# Binding a helix-and-loop surface of bacterioferritin

The surface covered by this binder lies on bacterioferritin, an iron-storage protein from Methanosarcina. It consists of helices that mix hydrophobic and acidic side chains, with a long loop running beside them. The binder is a 78-residue miniprotein of three helices. All structures and binding outcomes here are computed, and none has been measured.

Target sequence: MKGNEKMIEHLNARLAEELTAINQYFVHAEMCEDWNYKRLGEVVEKRAITEMKHAEKLIERILFLEGRPIVSNLNEITIGSFVPEMHENDRRAEEGAIKGYNESIRLASEIGDNDTKSLLESILKEETEHIDWIEAQLDQISHIGIQNYLAQQIYE

Starting binder: DPELEELKRLVRELAAELLKLARGDTSPESIQRYKDAFAAVGEELEAVLDGEGDEEDVEELAKKVFMAQRLARWLARQ

Modelled complex:
Amino acid sequence: MKGNEKMIEHLNARLAEELTAINQYFVHAEMCEDWNYKRLGEVVEKRAITEMKHAEKLIERILFLEGRPIVSNLNEITIGSFVPEMHENDRRAEEGAIKGYNESIRLASEIGDNDTKSLLESILKEETEHIDWIEAQLDQISHIGIQNYLAQQIYE
Amino acid sequence: DPELEELKRLVRELAAELLKLARGDTSPESIQRYKDAFAAVGEELEAVLDGEGDEEDVEELAKKVFMAQRLARWLARQ
């Protein structure tokens, strides 16, 4: 089906954002493994895999609309040097994703592309769950201190 | 197959850059090398779309991107 060109541009912008998050979260997951925070590393890796599923759905939708998926383009990657910085950088990435999905949902609604709107809303819900979890981690660090938080992250 | 061998080479380069970042070489230059390595993998996969391949090859693009990223991670852990 030949899709709206601006909608395809938005879908590729979300795809670049998802690919950026996948790479950032994999680097952070490998860093957690290197630091021996294996439990934390596993959770961050699973989040990266969820972003891979989002990118797959975006590519499929772009193809259905007879657009061209761009998978070679990354936005800024921000790597933390320690767990609190990792969480804050990842929180900002999720916040940016939420803003971007809301803009693309608005466009999908304006042009009457309800299947794209429904897809983007389902992804947005998962991004909201991601930022909620990250904010909970930052709150835990604030409440119990970094050393107690990290001690819980060593064992799966 | 020359295309398969080029993809393998690009994935190994990506894995090398991933490992450097994960071990603390997080300079702007190191991040850019990682992004360039990923872009090279992505460009190779996009070339499938430019070829005379069918739509089934195009629909496999997402899986190839994710397999390359998973392979890069696996190689970095060896």

Each mutant is built on the best design so far, called the parent, and compared with it.

## The acidic patches and their hydrophobic neighbours

We begin with A22R+V58A. Binder A22, in helix 1, rests against target E30 and M31, while binder V58, in helix 3, touches target L63. The mutant is a better predicted binder and becomes the parent. Its R22 forms salt bridges with target E30 and D34, and its A58 lies against target E60 and L63. A positive charge beside an acidic patch plausibly helps, although neither mutation is tested alone.

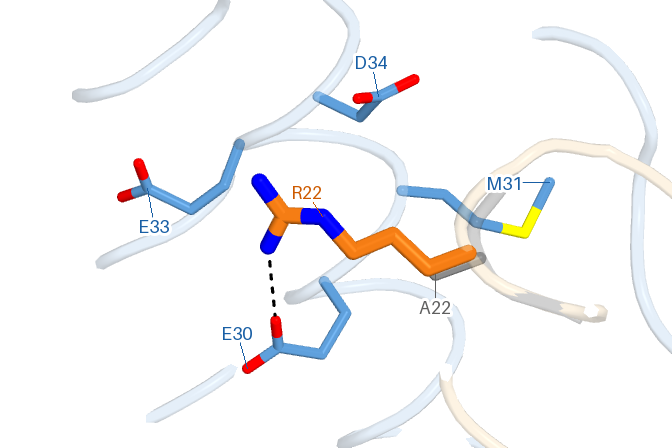
Binder A22R beside target E30, M31, E33 and D34, with the old side chain gray, the new one orange and target residues blue. Only one of the repeated predictions is pictured each time, with dashes for its possible hydrogen bonds; the discussion ignores those that don't recur across predictions.

Next comes A39I+E59K+V65L. Binder A39, in helix 2, grazes target S72; in helix 3, E59 sits near the like-charged target E56, and V65 touches target V71. This gives a better predicted binder, and all three mutations carry forward. Binder I39 now packs against target S72, L65 keeps its predecessor's contact, and K59 only brushes target E56 and E60. Less charge repulsion and fuller packing may both contribute.

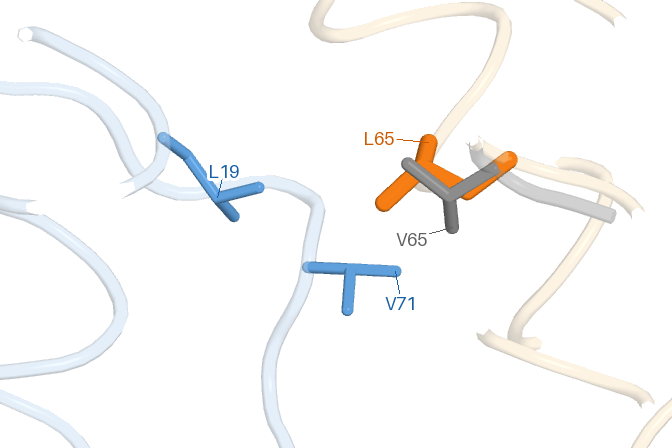
Binder V65L with target L19 and V71.

In L21R+G53I+F66H+R77F, the original L21 touches target V27, loop residue G53 skims target L63, F66 meets target M52, and R77 pairs with target E30 and E45. The result is a far poorer predicted binder. The new residues keep similar neighbours, but F77 can only lean on target E30. Lost salt bridges and greater polarity at hydrophobic contacts are both likely costs.

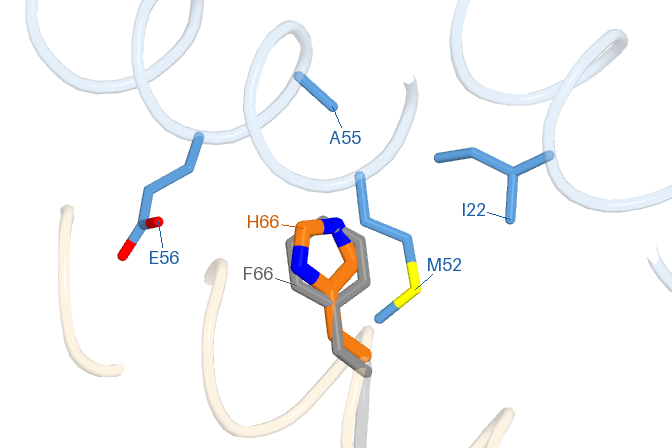
Binder F66H with target I22, M52, A55 and E56.

## The long loop and the helix beside it

Y34R+K35F+E46F+A58R mostly alters helix 2. Binder Y34 hydrogen-bonds to target N23, K35 lies along target L74 and I77, and A58 touches target I59, E60 and L63. Binder E46 pairs with target R68 and hydrogen-bonds to the backbone of target V71 and S72. This mutant is a far poorer predicted binder, and it cannot be placed reliably on the target. Lost hydrogen bonds may be responsible, but there are no trustworthy new contacts to inspect.

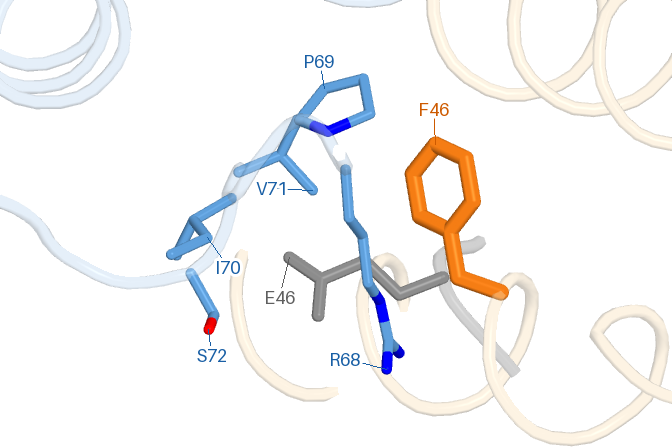
Binder E46F with the target loop from R68 to S72.

I39Y+R73S replaces the isoleucine against target S72 and a helix 3 arginine that touches target F26 and pairs with target E45. The pair makes a poorer predicted binder. Binder Y39 reaches target N73 and L74, and S73 hydrogen-bonds to target E30, but binder Y34 and F38 lose target I77 and L19, respectively. The bulky tyrosine may shift helix 2, or serine may be too short at binder position 73.

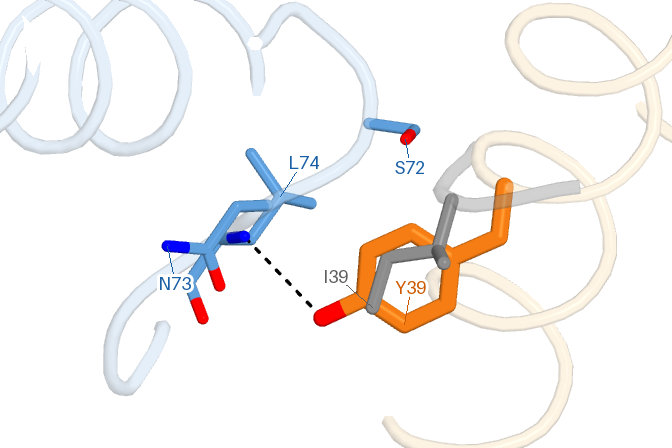
Binder I39Y with target S72, N73 and L74.

Consider Y34W+E46L+A58F. In the parent, Y34 touches target N23, V27 and I77, E46 bonds to the target loop, and A58 sits against target I59, E60 and L63. Here we get a far poorer predicted binder. Binder W34 still bonds to target N23 but leaves target I77, F58 meets target L63 and P69, and L46 has no lasting contact. Leucine's side chain cannot accept hydrogen bonds, which probably explains part of the loss.

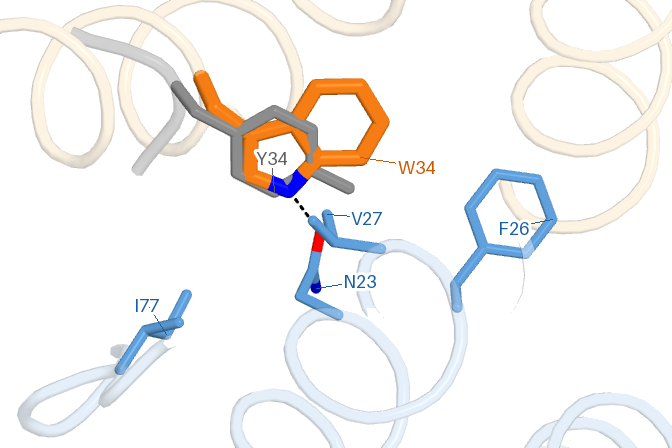
Binder Y34W with target N23, F26, V27 and I77.

K35H+F38D+E46V+K59H changes the loop-binding K35 and E46, the peripheral K59, and F38, which nestles among target L19, N23 and L74. The mutant proves a far poorer predicted binder, with no dependable bound arrangement. Aspartate would bring charge into a largely hydrophobic site, and valine lacks the hydrogen-bond acceptors of glutamate. Either could be costly.

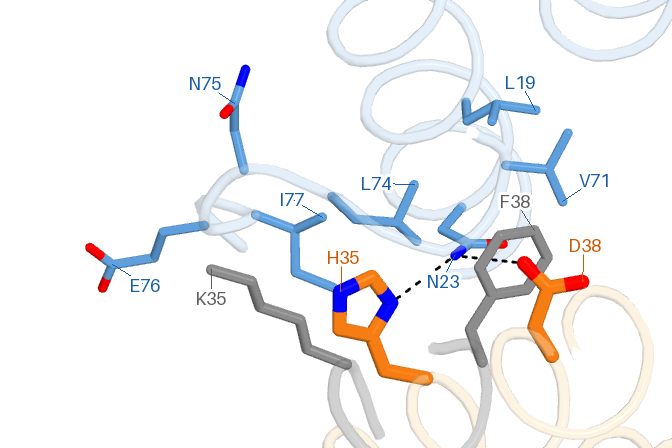
Binder K35H+F38D with target L19, N23, V71 and L74 to I77.

K35S+R73Q removes the lysine lying along target L74 and I77 and the arginine paired with target E45. As a predicted binder it is about equal to the parent, which is kept. Binder S35 hardly reaches the loop, while Q73 hydrogen-bonds to target E30 and E45. Binder R70 takes up a salt bridge with target E45, which may compensate for the missing arginine.

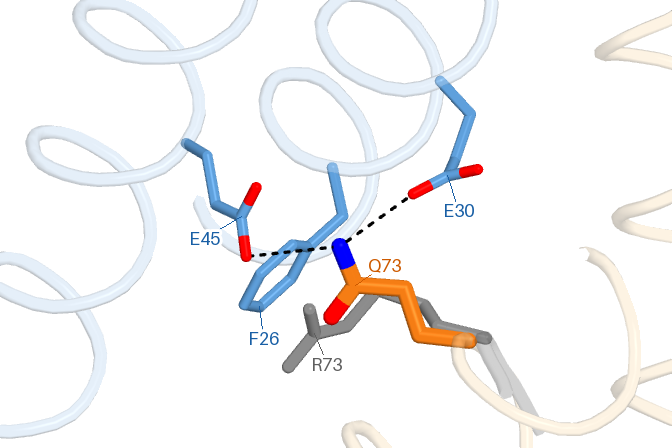
Binder R73Q with target F26, E30 and E45.

F38I+D54S+D57A replaces the ring among target L19, N23 and L74, plus two aspartates at the fringe of target L63. It is neither a better nor a poorer predicted binder, and the parent stays. Binder I38 loses target L19 but holds target N23 and L74, suggesting that a hydrophobic side chain can serve here without being aromatic.

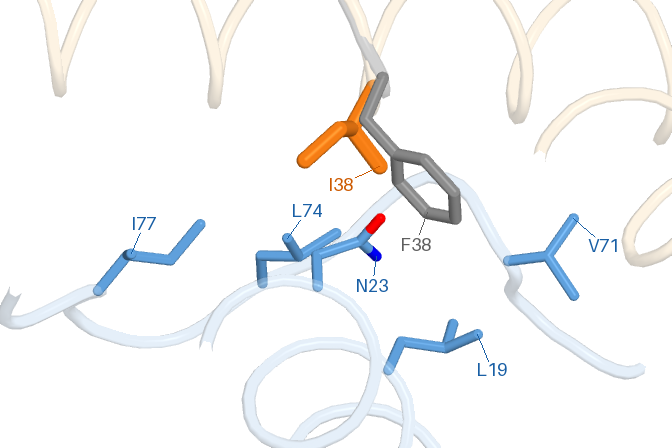
Binder F38I with target L19, N23, V71, L74 and I77.

In Y34V+D57E, the outgoing tyrosine bonds to target N23 and touches target V27 and I77, while the aspartate just grazes target L63. A far poorer predicted binder results. Binder V34 scarcely reaches the target, E57 makes no stable contact, and binder L18 loses target V27 and E30. Since position 57 has already accepted alanine in another mutant, losing the tyrosine's reach and hydrogen bond is the likelier cause.

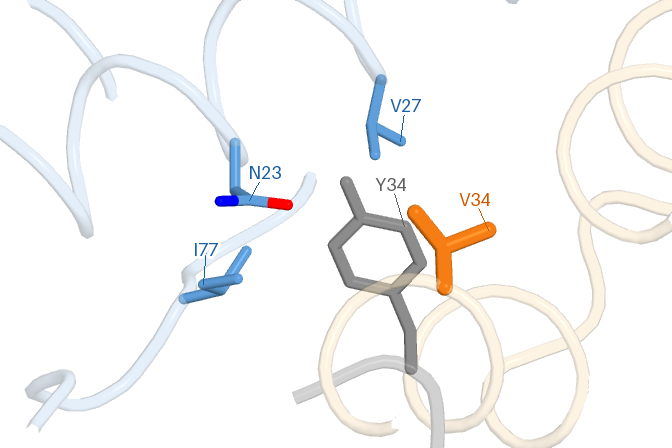
Binder Y34V with target N23, V27 and I77.

## The middle of the interface and its rim

R23H+L65I alters binder R23, in glancing contact with target D34, and binder L65, against target V71. The mutant is a comparable predicted binder and is not carried forward. Both new residues keep those contacts, although binder A58 loses target I59 and E60. Leucine and isoleucine seem to offer similar hydrophobic surface here.

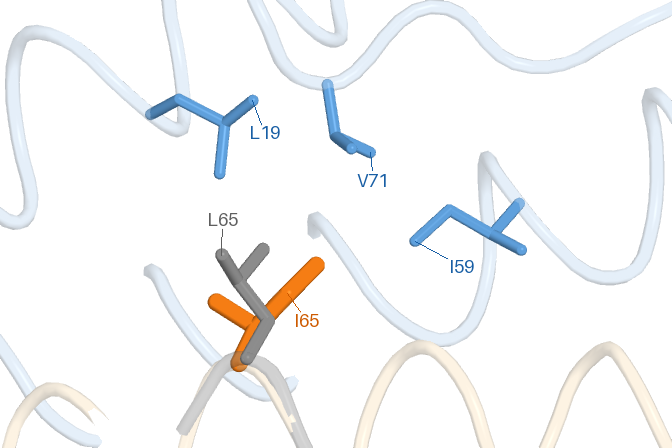
Binder L65I with target L19, I59 and V71.

Now take T26I+G42L+R77N. Binder T26, in a loop, touches target M31 and I79; G42, in helix 2, lightly meets target V71 and S72; and R77 pairs with target E30 and E45. This is a far poorer predicted binder, whose position on the target is uncertain. Leucine may not fit where glycine lets the helix approach the target loop, and asparagine cannot form salt bridges, but the three effects cannot be separated.

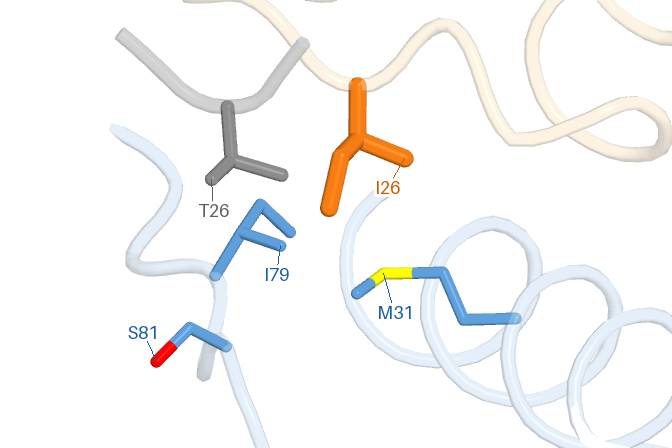
Binder T26I with target M31, I79 and S81.

D54E+F66I changes a loop aspartate that skims target L63 and the helix 3 ring on target M52. The mutant comes out a poorer predicted binder. Binder E54 has no persistent contact and I66 still touches target M52, so the contacts explain little. A flat ring may cover the methionine better than a branched side chain does.

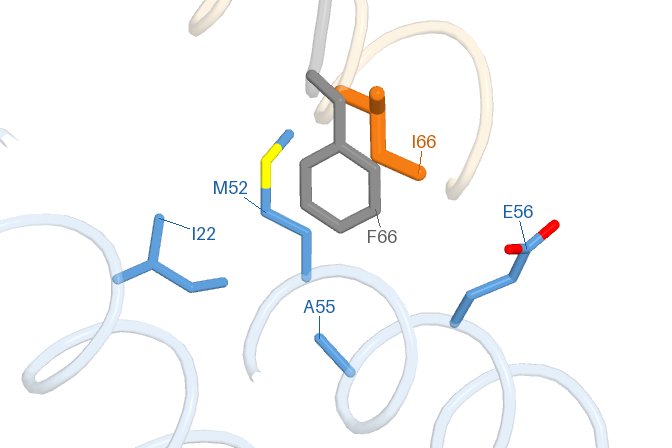
Binder F66I with target I22, M52, A55 and E56.

With F38Y+R73N, we return to the ring among target L19, N23 and L74 and the arginine at target F26 and E45. Mutant and parent are similar predicted binders, so the parent remains. Binder Y38 holds target N23 and L74, and binder N73 touches target F26 without a salt bridge. Both positions appear to have some latitude.

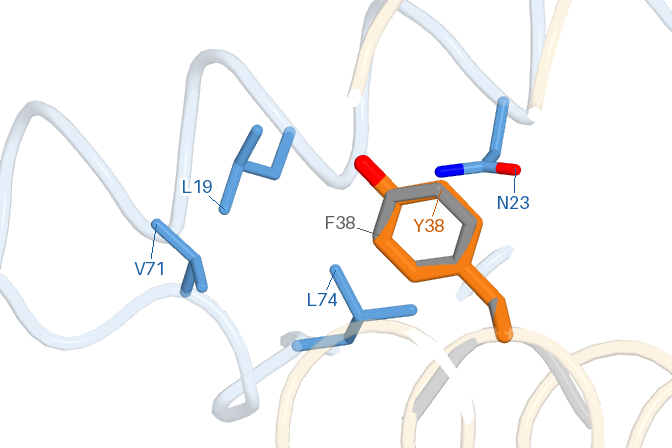
Binder F38Y with target L19, N23, V71 and L74.

Y34L+E46N+F66Y+Q69L spans helices 2 and 3. Binder Y34 and Q69 both hydrogen-bond to target N23, E46 bonds to the target loop, and F66 rests on target M52. The combination is a far poorer predicted binder. Binder L34 hardly meets its neighbours, and N46 hydrogen-bonds to the loop but lacks the salt bridge to target R68. Binder Y66 and L69 both touch target M52. Earlier mutants point toward the helix 2 changes as the likely cause.

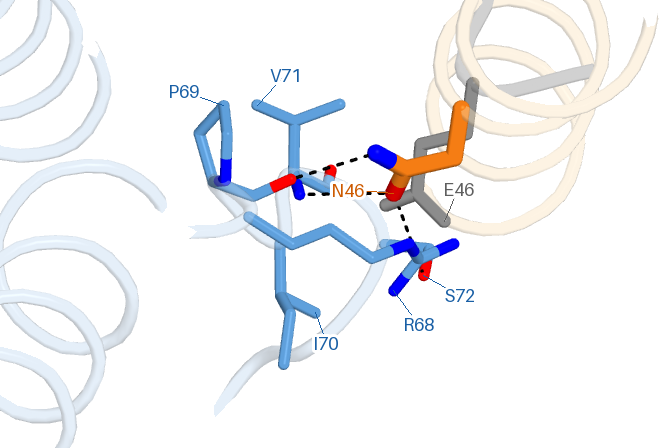
Binder E46N with the target loop from R68 to S72.

In L4E+L49F+F66Y+Q69L, neither L4 in helix 1 nor loop residue L49 has a lasting target contact. Binder F66 rests on target M52, and Q69 bonds to target N23 and touches target F26. The mutant is a better predicted binder and becomes the parent. Its F49 reaches target L63 and P69, Y66 stays on target M52, and L69 lies against target F26, while E4 remains out of contact. Added hydrophobic packing is a plausible reason, though no mutation is isolated. The result also suggests that F66Y+Q69L is not what harms the previous mutant.

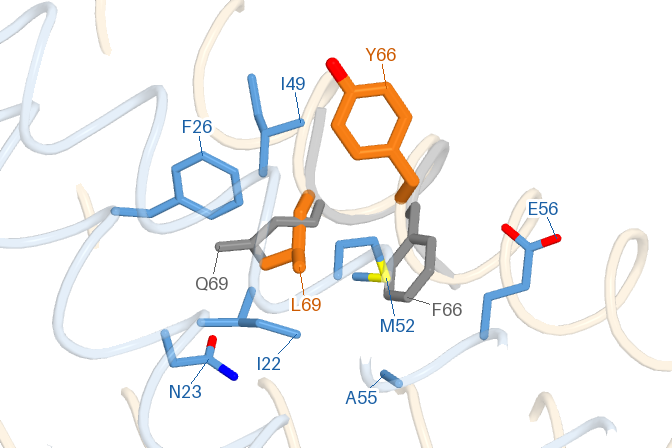
Binder F66Y+Q69L with target I22, N23, F26, I49, M52, A55 and E56.

## The interface as a whole

The best design carries L4E+A22R+A39I+L49F+V58A+E59K+V65L+F66Y+Q69L and is a far better predicted binder than the starting design.

Final binder: DPEEEELKRLVRELAAELLKLRRGDTSPESIQRYKDAFIAVGEELEAVFDGEGDEEDAKELAKKLYMALRLARWLARQ

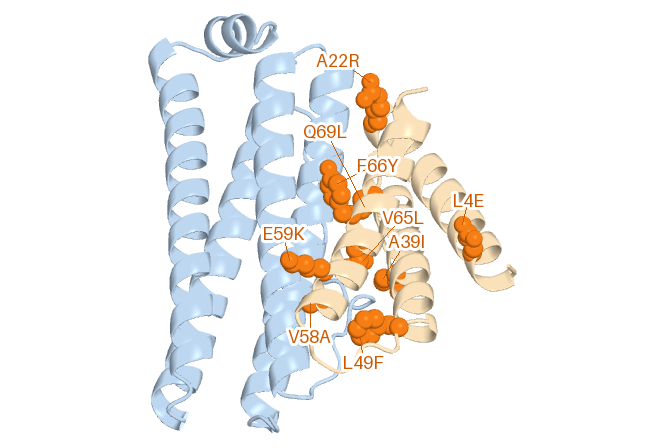
The final complex, with the target pale blue, the binder pale orange and side chains that differ from the start as orange spheres.

On helix 2, the predictions favor keeping binder Y34, which bonds to target N23 while reaching target V27 and I77, and binder E46, which hydrogen-bonds to the target loop at V71 and S72. Every mutant that replaces either is a far poorer predicted binder, although each also carries other mutations. Binder position 38 accepts phenylalanine, isoleucine or tyrosine.

Around this centre, the predictions favor hydrophobic side chains: binder I39 against target S72 and L74, F49 against target L63 and P69, leucine or isoleucine at 65 against target V71, and L69 against target F26. Phenylalanine or tyrosine at binder position 66 suits target M52. Arginines at binder positions 22 and 77 complement the acidic patch around target E30, whereas binder position 73 also tolerates glutamine or asparagine.

The changes to avoid, judged from combined mutations, are charge at binder positions 21 and 38, bulk at 42, tyrosine at 39, histidine or isoleucine at 66, and loss of the arginine at 77. Overall, the predictions favor a binder that preserves its helix 2 hydrogen bonds, fills the hydrophobic surface beside them and meets the target's acids with positive charge.